# Antibody recognition of a citrate lyase acyl carrier protein

A lysine stood out on one face of the citrate lyase acyl carrier protein of Pectobacterium carotovorum subsp. carotovorum, offering both a hydrocarbon stem for packing and a charged tip for hydrogen bonding. An antibody Fv directed at this face was varied by mutation. All structures were computed, and every effect on binding was a prediction drawn from them, not a measurement.

Target: MKIVKESLAGTFESSDLLVKVAPADGKLTVVINSEVMKQFGHQIKQVVNETLAALGVQEGTIIVDDKGALDCVIRARVQSAVLRATDGQQIEWETL

Starting antibody: VH: QVQLVQSGAEVKKPGASVKVSCKASGYTFTTHWMNWVRQAPGQGLEWMGDILPRVDFTQYDKKFQGRVTMTRDTSISTAYMELSRLRSDDTAVYYCARDSGPYYGSYGMAVWGQGTTVTVSS VL: DIQMTQSPSFLSASVGDRVTITCRASQGIEYLLAWYQQKPEKAPKRLIYAADILQSGVPSRFSGSGSGTEFTLTISSLQPEDFATYYCQQSWSLVRTFGQGTKLEIK

Predicted complex (target, then binder):
């Protein structure tokens, strides 16, 4: 999928995260800030990168502010932010 | 205590460049976004761009794209903003301003420098 | 860029008055809005973030509300030290923008 506009998903509340995405040609930049970065930073980065790969995202700026979200919440917020940043591209819900 | 201390006032001619420094202390410089905001005399606040010092990642408002460069030196915890091809309407106070909290972008700008007056006149 | 429009641009009020300043975004920004106070020849000071969360050390007479495209800053009983210029600022976009400001002066 291609990020063609800015979007946002999630909240700053405990056990949630805020995901912002924006277009960027030829470059994928993932910036992660987390309350639990020292303990779980590797895990958060892995979930974010796996989710982006599953969506076929190769370009864009993705900024994540995490307040201790579970992996399933991280995955859902990244998916929502990316899907909102596409120009009505067809969603294949059954692939998940 | 958290402090941002900026370089002193500058007087420039049109066509010149100016480079303002912002020295940070009291926190881990690399973990917080640093913003640059300017204010022309009698006018409002104008966001110019930001930098994340850890990765040297920058974003600029389109109004300044091509004229502004934001850099940093992590060894001395200092951010820089350089504005080129100065015009008289670039006369303003220039602020550095740090985002709040380590690992919390987007809560706005919690800590501000004292401002640097740049005057552009012929 | 997301435009932030404040109203009024100028407000004259008396000590003890209730004051309301509004901020309108050109698109939805959810709750990602901050309010700043600026006194003459001083750097701005953040009062409120996330639309309605009061910065530590800011008097409780200040409050914020709103979401989406419309936001308000309210000062419930104006004090002499509250005469200043107020700015809203959105953080929804990676490109941050301020409102034009509201100058609050003594009547």
């Amino acid at each position: 999928m291609k990020i063609v506009k800015e979007s946002l998903a999630g909240t700053f509340e405990s056990s949630d995260l805020l995901v912002k995405v924006a277009p960027a040609d030829g470059k994928l930049t993932v910036v992660i800030n987390s309350e639990v970065m020292k303990q779980f930073g590797h895990q958060i980065k892995q979930v974010v990168n796996e989710t982006l790969a599953a969506l076929g995202v190769q370009e864009g700026t993705i900024i994540v502010d995490d307040k201790g979200a579970l992996d399933c919440v991280i995955r859902a917020r990244v998916q929502s932010a990316v899907l909102r940043a596409t120009d009505g591209q067809q969603i294949e819900w059954e692939t998940l | 205590q958290v402090q941002l201390v900026q370089s002193g006032a500058e007087v420039k001619k049109p066509g010149a460049s100016v480079k303002v420094s912002c020295k940070a202390s009291g926190y881990t410089f690399t973990t917080h976004w640093m913003n640059w905001v300017r204010q022309a005399p009698g006018q409002g606040l104008e966001w110019m761009g930001d930098i994340l010092p850890r990765v040297d990642f920058t974003q600029y408002d389109k109004k300044f794209q091509g004229r502004v460069t934001m850099t940093r030196d992590t060894s001395i915890s200092t951010a820089y903003m350089e504005l080129s091809r100065l015009r008289s309407d670039d006369t303003a106070v220039y602020y550095c301003a740090r985002d709040s909290g380590p690992y919390y972008g987007s809560y706005g700008m919690a800590v501000w420098g004292q401002g640097t007056t740049v005057t552009v006149s012929s | 860029d997301i435009q932030m429009t404040q109203s009024p641009s100028f407000l004259s009020a008396s000590v003890g008055d209730r004051v309301t300043i509004t901020c309108r975004a050109s698109q939805g920004i959810e709750y990602l809005l901050a309010w700043y106070q600026q006194k003459p020849e001083k750097a701005p000071k953040r009062l409120i973030y996330a639309a309605d969360i009061l910065q530590s050390g800011v008097p409780s007479r200040f409050s914020g509300s709103g979401s989406g495209t419309e936001f308000t800053l309210t000062i419930s009983s104006l004090q002499p030290e509250d005469f200043a210029t107020y700015y809203c600022q959105q953080s929804w976009s990676l490109v941050r923008t301020f409102g034009q400001g509201t100058k609050l002066e003594i009547k």

Numbering ran sequentially along each chain. Antibody residues are marked heavy or light, and unmarked residues belong to the target. Each mutant was built on and compared with the reference, the best design up to that point.

Initially the lysine, K20, formed hydrogen bonds with heavy S106 and the backbone of light S91. Light W92, light S93 and light L94 gathered around E6, while the heavy chain covered F12, T29, T61 and I63.

## The loops around K20 and L8

Heavy P102Q with heavy Y104H, both in CDR-H3, was expected to enhance affinity. The tyrosine had only grazed N33 and D65, whereas the histidine hydrogen-bonded to K20, lay against I63 and used its backbone to bond with K20 and D65. The glutamine added a backbone hydrogen bond to N33 where proline had made no lasting contact. Although heavy S106 lost its bond to K20, this mutant became the reference.

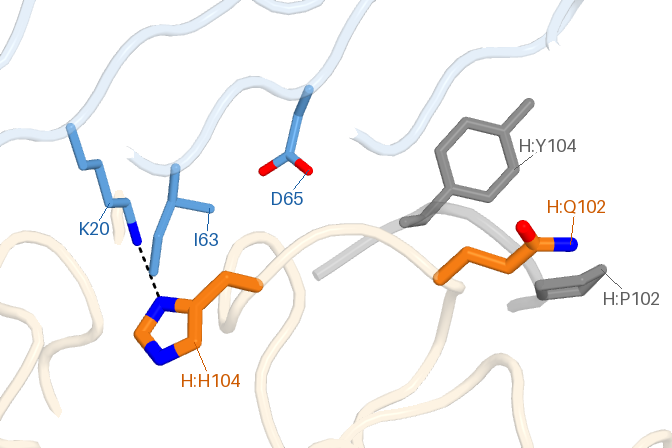
Heavy Y104H and heavy P102Q near K20, I63 and D65, with the old binder laid onto the new pose, old side chains gray, new ones orange and target residues blue. In every panel, a dashed line is a polar contact in that particular model; a bond that most other predictions lack is treated as absent in the text.

Light E30D, in CDR-L1, was predicted to be neutral and was not kept. Both acids merely brushed L8, so shortening the side chain probably mattered little, despite some shifted contacts elsewhere.

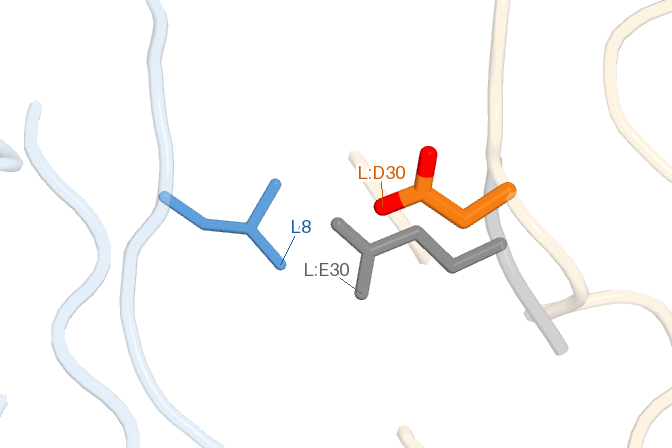
Light E30D beside target L8.

The CDR-L3 pair light S91W and light L94I scored below the reference. Tryptophan kept the backbone bond to K20 and reached F12, but isoleucine lacked leucine's contact with T61, which heavy F57 also lost. Poorer coverage of that strand may have outweighed the gain, though neither mutation was tested alone.

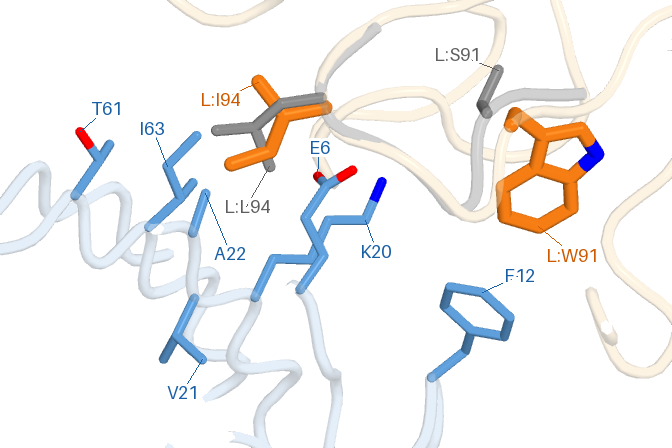
Light S91W and light L94I with target E6, F12, K20, T61 and I63.

## The hydrophobic surfaces at F12 and I63

Combining heavy W33Y in CDR-H1 with heavy S106L in CDR-H3 was predicted to be beneficial, and both were carried forward. Tryptophan had rested on I63, while tyrosine only skimmed it and V31. Leucine, however, settled against F12 and L18, where serine had scarcely reached F12. Burying that nonpolar patch was a plausible source of the gain, but the two effects were not separated.

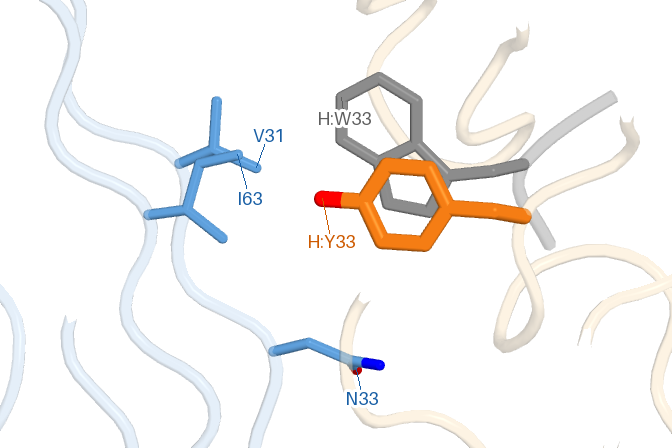
Heavy W33Y near target V31, N33 and I63.

A mutant carrying heavy F57L and heavy Q102S was predicted to bind much more weakly. The CDR-H2 phenylalanine had spanned T29, V31, T61 and I63, of which leucine retained only I63. Serine, like glutamine in the reference, made only glancing contact, and heavy H104 lost its bonds to K20. Reduced packing and a disturbed CDR-H3 could both have contributed.

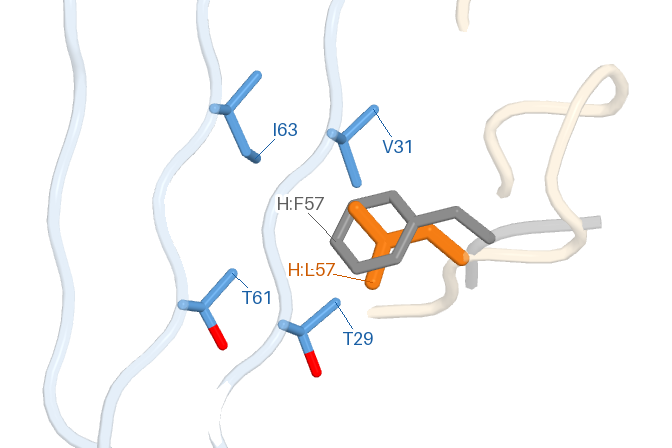
Heavy F57L with target T29, V31, T61 and I63.

Heavy Q102T together with light W92Y scored far below the reference. Threonine made a backbone bond to N33, but tyrosine lay on L8 instead of covering E6 and S7 as tryptophan had. Heavy L106 also left L18. This pair alone could not show which mutation was responsible.

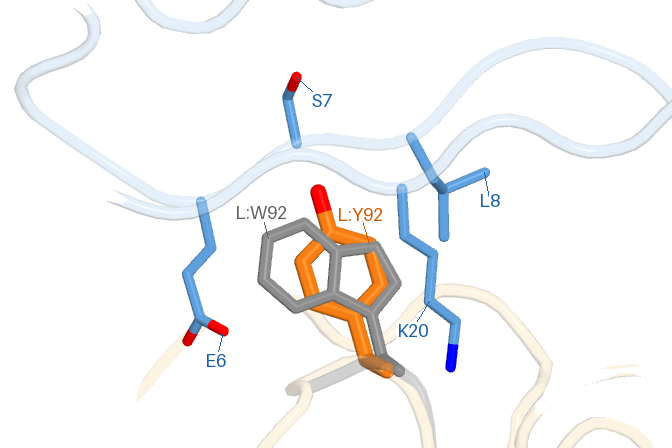
Light W92Y with target E6, S7, L8 and K20.

## The heavy chain along the I63–K67 strand

Heavy Y103M with heavy H104D was expected to reduce affinity sharply. Methionine kept tyrosine's contacts with D65 and K67 but exchanged F12 and L18 for S34, E35 and D66. Aspartate lay against F12 and made none of histidine's bonds to K20 and D65. An acid may have been poorly suited to a position so near D65, although it was not tested separately.

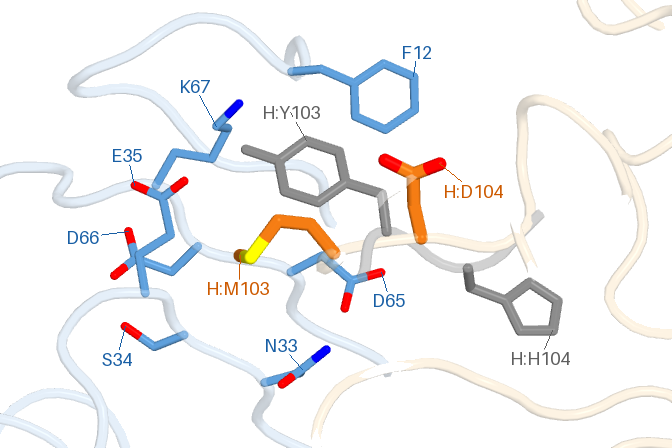
Heavy Y103M and heavy H104D among target F12, S34, E35, D65, D66 and K67.

The single mutation heavy Y33I was predicted to be strongly deleterious. Tyrosine had touched V31 and I63 only lightly, and isoleucine made no persistent contact. Yet heavy R54 lost its bond to the I32 backbone, and heavy H104 its backbone bond to K20. An aromatic ring here may therefore have supported the neighbouring loops.

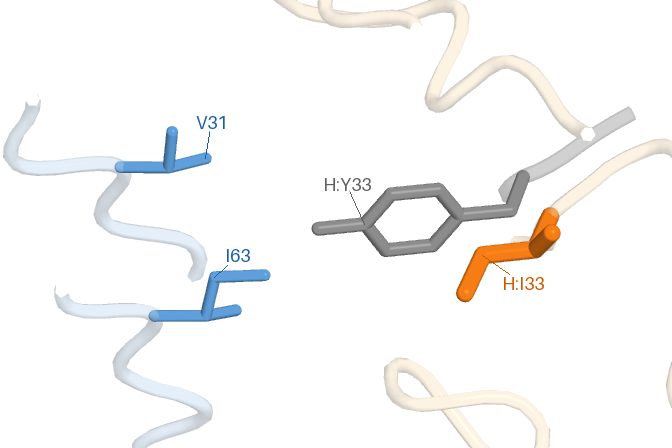
Heavy Y33I near target V31 and I63.

Heavy H104Y, which restored the original residue, scored below the reference. Tyrosine preserved the packing on I63 and the backbone bond to D65 but lost both bonds to K20. This isolated the value of histidine, whose compact ring, when uncharged, can accept a hydrogen bond from lysine.

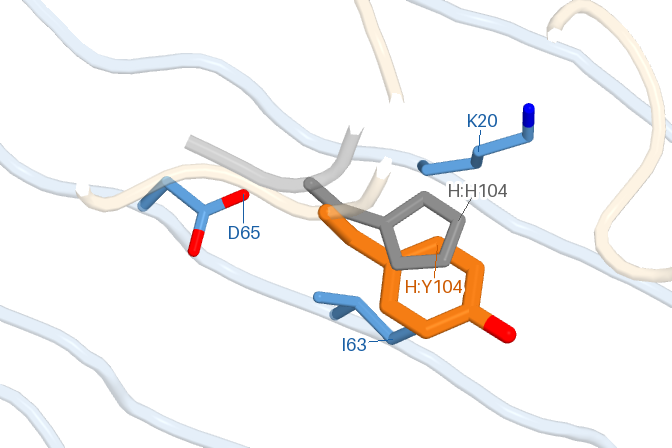
Heavy H104Y with target K20, I63 and D65.

Heavy Q59H in CDR-H2, paired with heavy Q102S, was predicted to be harmful, though with some doubt. Histidine just reached I63, where glutamine had made no stable contact, and serine only grazed N33. Meanwhile heavy F57 slipped off I63 and heavy L106 off L18, perhaps costing more than the faint new contact supplied.

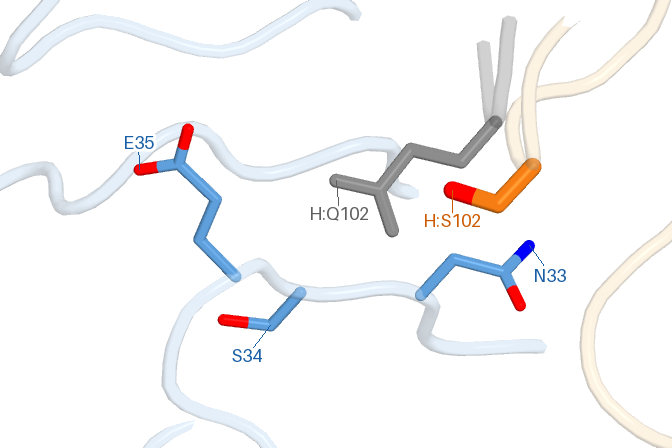
Heavy Q102S near target N33, S34 and E35.

## The flanks at V31 and E6

With heavy L52W and light E30N, the antibody was predicted to bind far more weakly. Tryptophan, like leucine, hardly engaged V31, while asparagine left the edge of L8 for target W93, outside the usual site. Heavy F57 lost V31 and I63, and heavy R54 its bond to I32. The pattern suggested a shifted pose, possibly from crowding in CDR-H2.

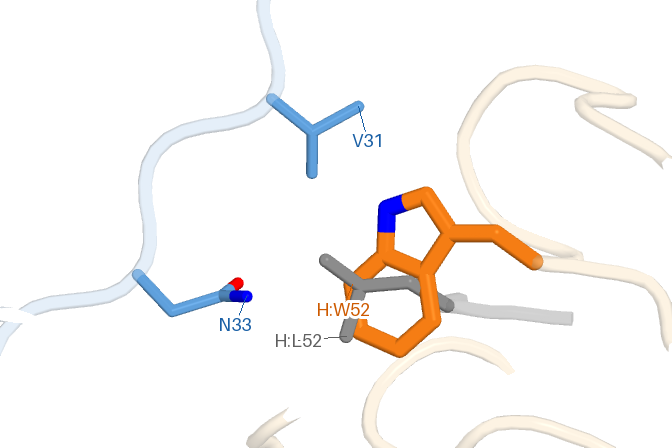
Heavy L52W beside target V31 and N33.

Light L94P scored far below the reference. Leucine had packed against K20, A22, T61 and I63 while its backbone bonded to E6. The mutant could not be placed reliably, so its contacts were unknown. Proline lacks a backbone amide hydrogen, however, and probably could not have maintained that bond.

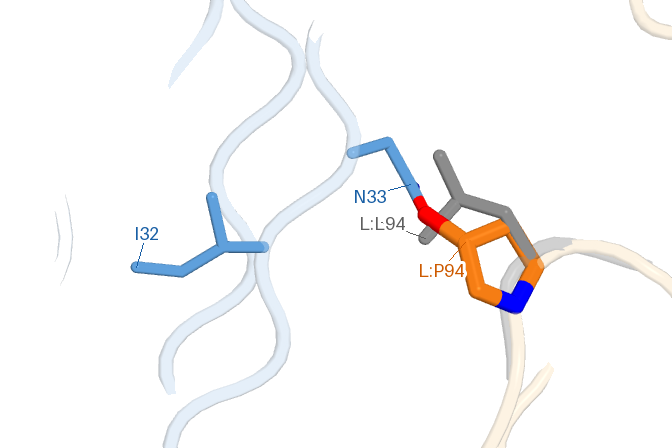
Light L94P with target I32 and N33, the old binder laid onto the new pose.

On its own, light W92Y was expected to reduce affinity greatly. No dependable binding arrangement emerged, suggesting that tryptophan's broad ring over E6 and S7 had helped seat the light chain. This mutation could thus have accounted for the earlier result with heavy Q102T.

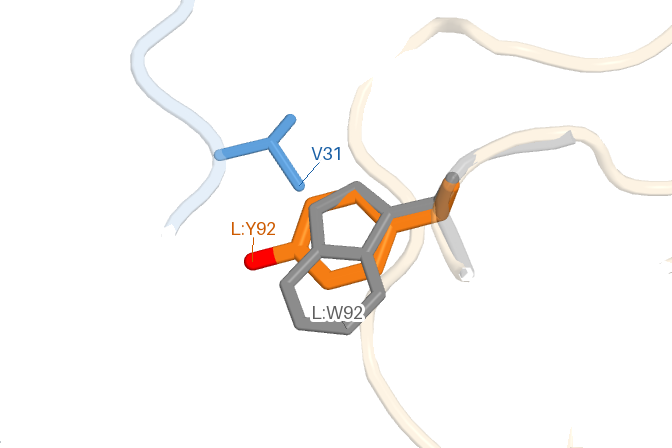
Light W92Y with target V31, the old binder laid onto the new pose.

## The polar edge around N33

Heavy Q102H scored about level with the reference and was not retained. Glutamine had skimmed N33, S34, E35 and D65, and histidine formed a backbone bond to N33. Neither side chain seemed to contribute much directly.

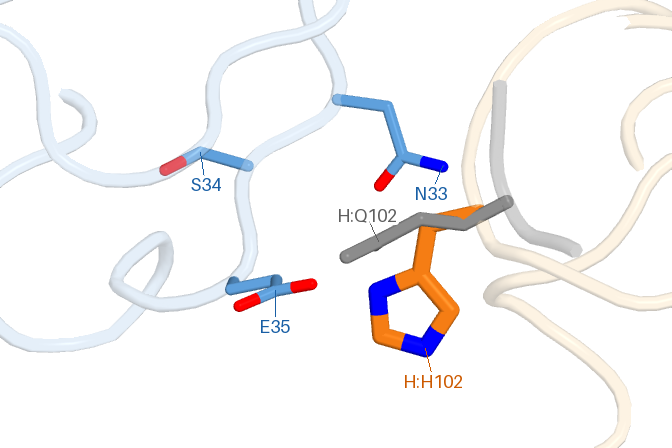
Heavy Q102H near target N33, S34 and E35.

The heavy Y103F mutant was predicted to bind more tightly and became the reference. The ring still met F12, D65 and K67 but traded L18 for N33 and D66. Tyrosine's hydroxyl had made no hydrogen bond to the target in the previous reference, so its removal may have let the ring settle without burying an unpaired polar group.

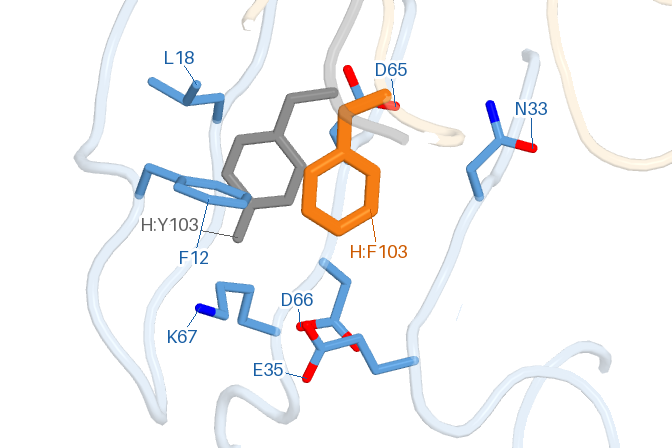
Heavy Y103F among target F12, L18, N33, D65, D66 and K67.

In CDR-H2, heavy R54L was predicted to be very harmful. Arginine had hydrogen-bonded to N33 and the backbone of I32, whereas leucine could only lean on N33. New bonds from heavy T31 to N33 and heavy Y33 to D65 apparently did not compensate for losing that donor.

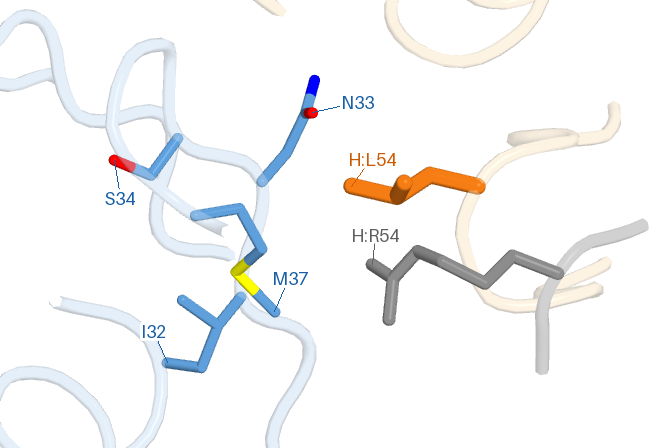
Heavy R54L with target I32, N33, S34 and M37.

Heavy L52H was predicted to be slightly helpful and was kept. Leucine had barely reached V31 and N33, while histidine packed against the first and hydrogen-bonded to the second. A small polar ring seemed to suit this mixed surface, though lost contacts of heavy H104 with I63 and light L94 with A22 may have limited the gain.

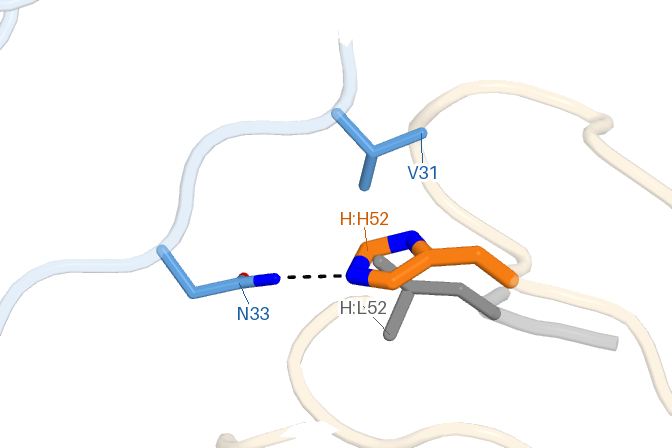
Heavy L52H beside target V31 and N33.

## The interface as a whole

The best design carried heavy W33Y, L52H, P102Q, Y103F, Y104H and S106L, all in that one chain. It scored far above the starting antibody, and its interface was predicted with confidence.

Final antibody: VH: QVQLVQSGAEVKKPGASVKVSCKASGYTFTTHYMNWVRQAPGQGLEWMGDIHPRVDFTQYDKKFQGRVTMTRDTSISTAYMELSRLRSDDTAVYYCARDSGQFHGLYGMAVWGQGTTVTVSS VL: DIQMTQSPSFLSASVGDRVTITCRASQGIEYLLAWYQQKPEKAPKRLIYAADILQSGVPSRFSGSGSGTEFTLTISSLQPEDFATYYCQQSWSLVRTFGQGTKLEIK

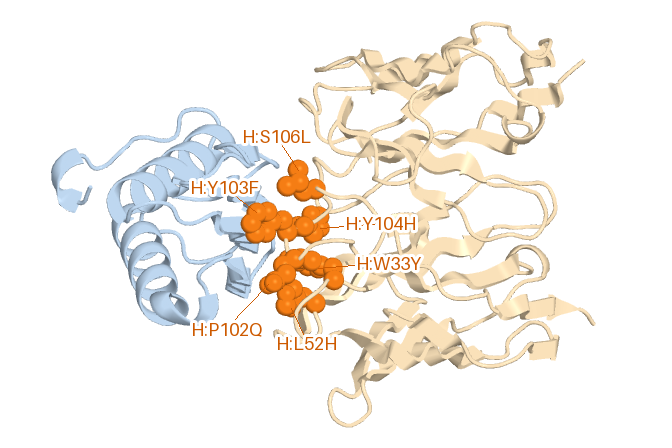
The final complex, with the target pale blue, the antibody pale orange and side chains that differ from the start as orange spheres.

At the centre, the predictions favored histidine at heavy 104, bridging K20 and D65, with the light S91 backbone also bonding to K20. Around it they favored nonpolar packing: heavy F57 across T29, V31, T61 and I63, heavy F103 along D65 to K67, and probably heavy L106 on F12. One flank called for hydrogen-bonding side chains, heavy R54 and heavy H52, at N33. The other called for light W92 over E6 to L8, and for light L94 with its backbone bonded to E6.

Light 30 and heavy 102 each tolerated a substitution. The predictions argued against proline at light 94, a smaller ring at light 92, and aliphatic replacements for heavy Y33 or heavy R54. On the weaker evidence of paired mutations, they also disfavored an acid at heavy 104, a bulky ring at heavy 52 and loss of the ring at heavy 57.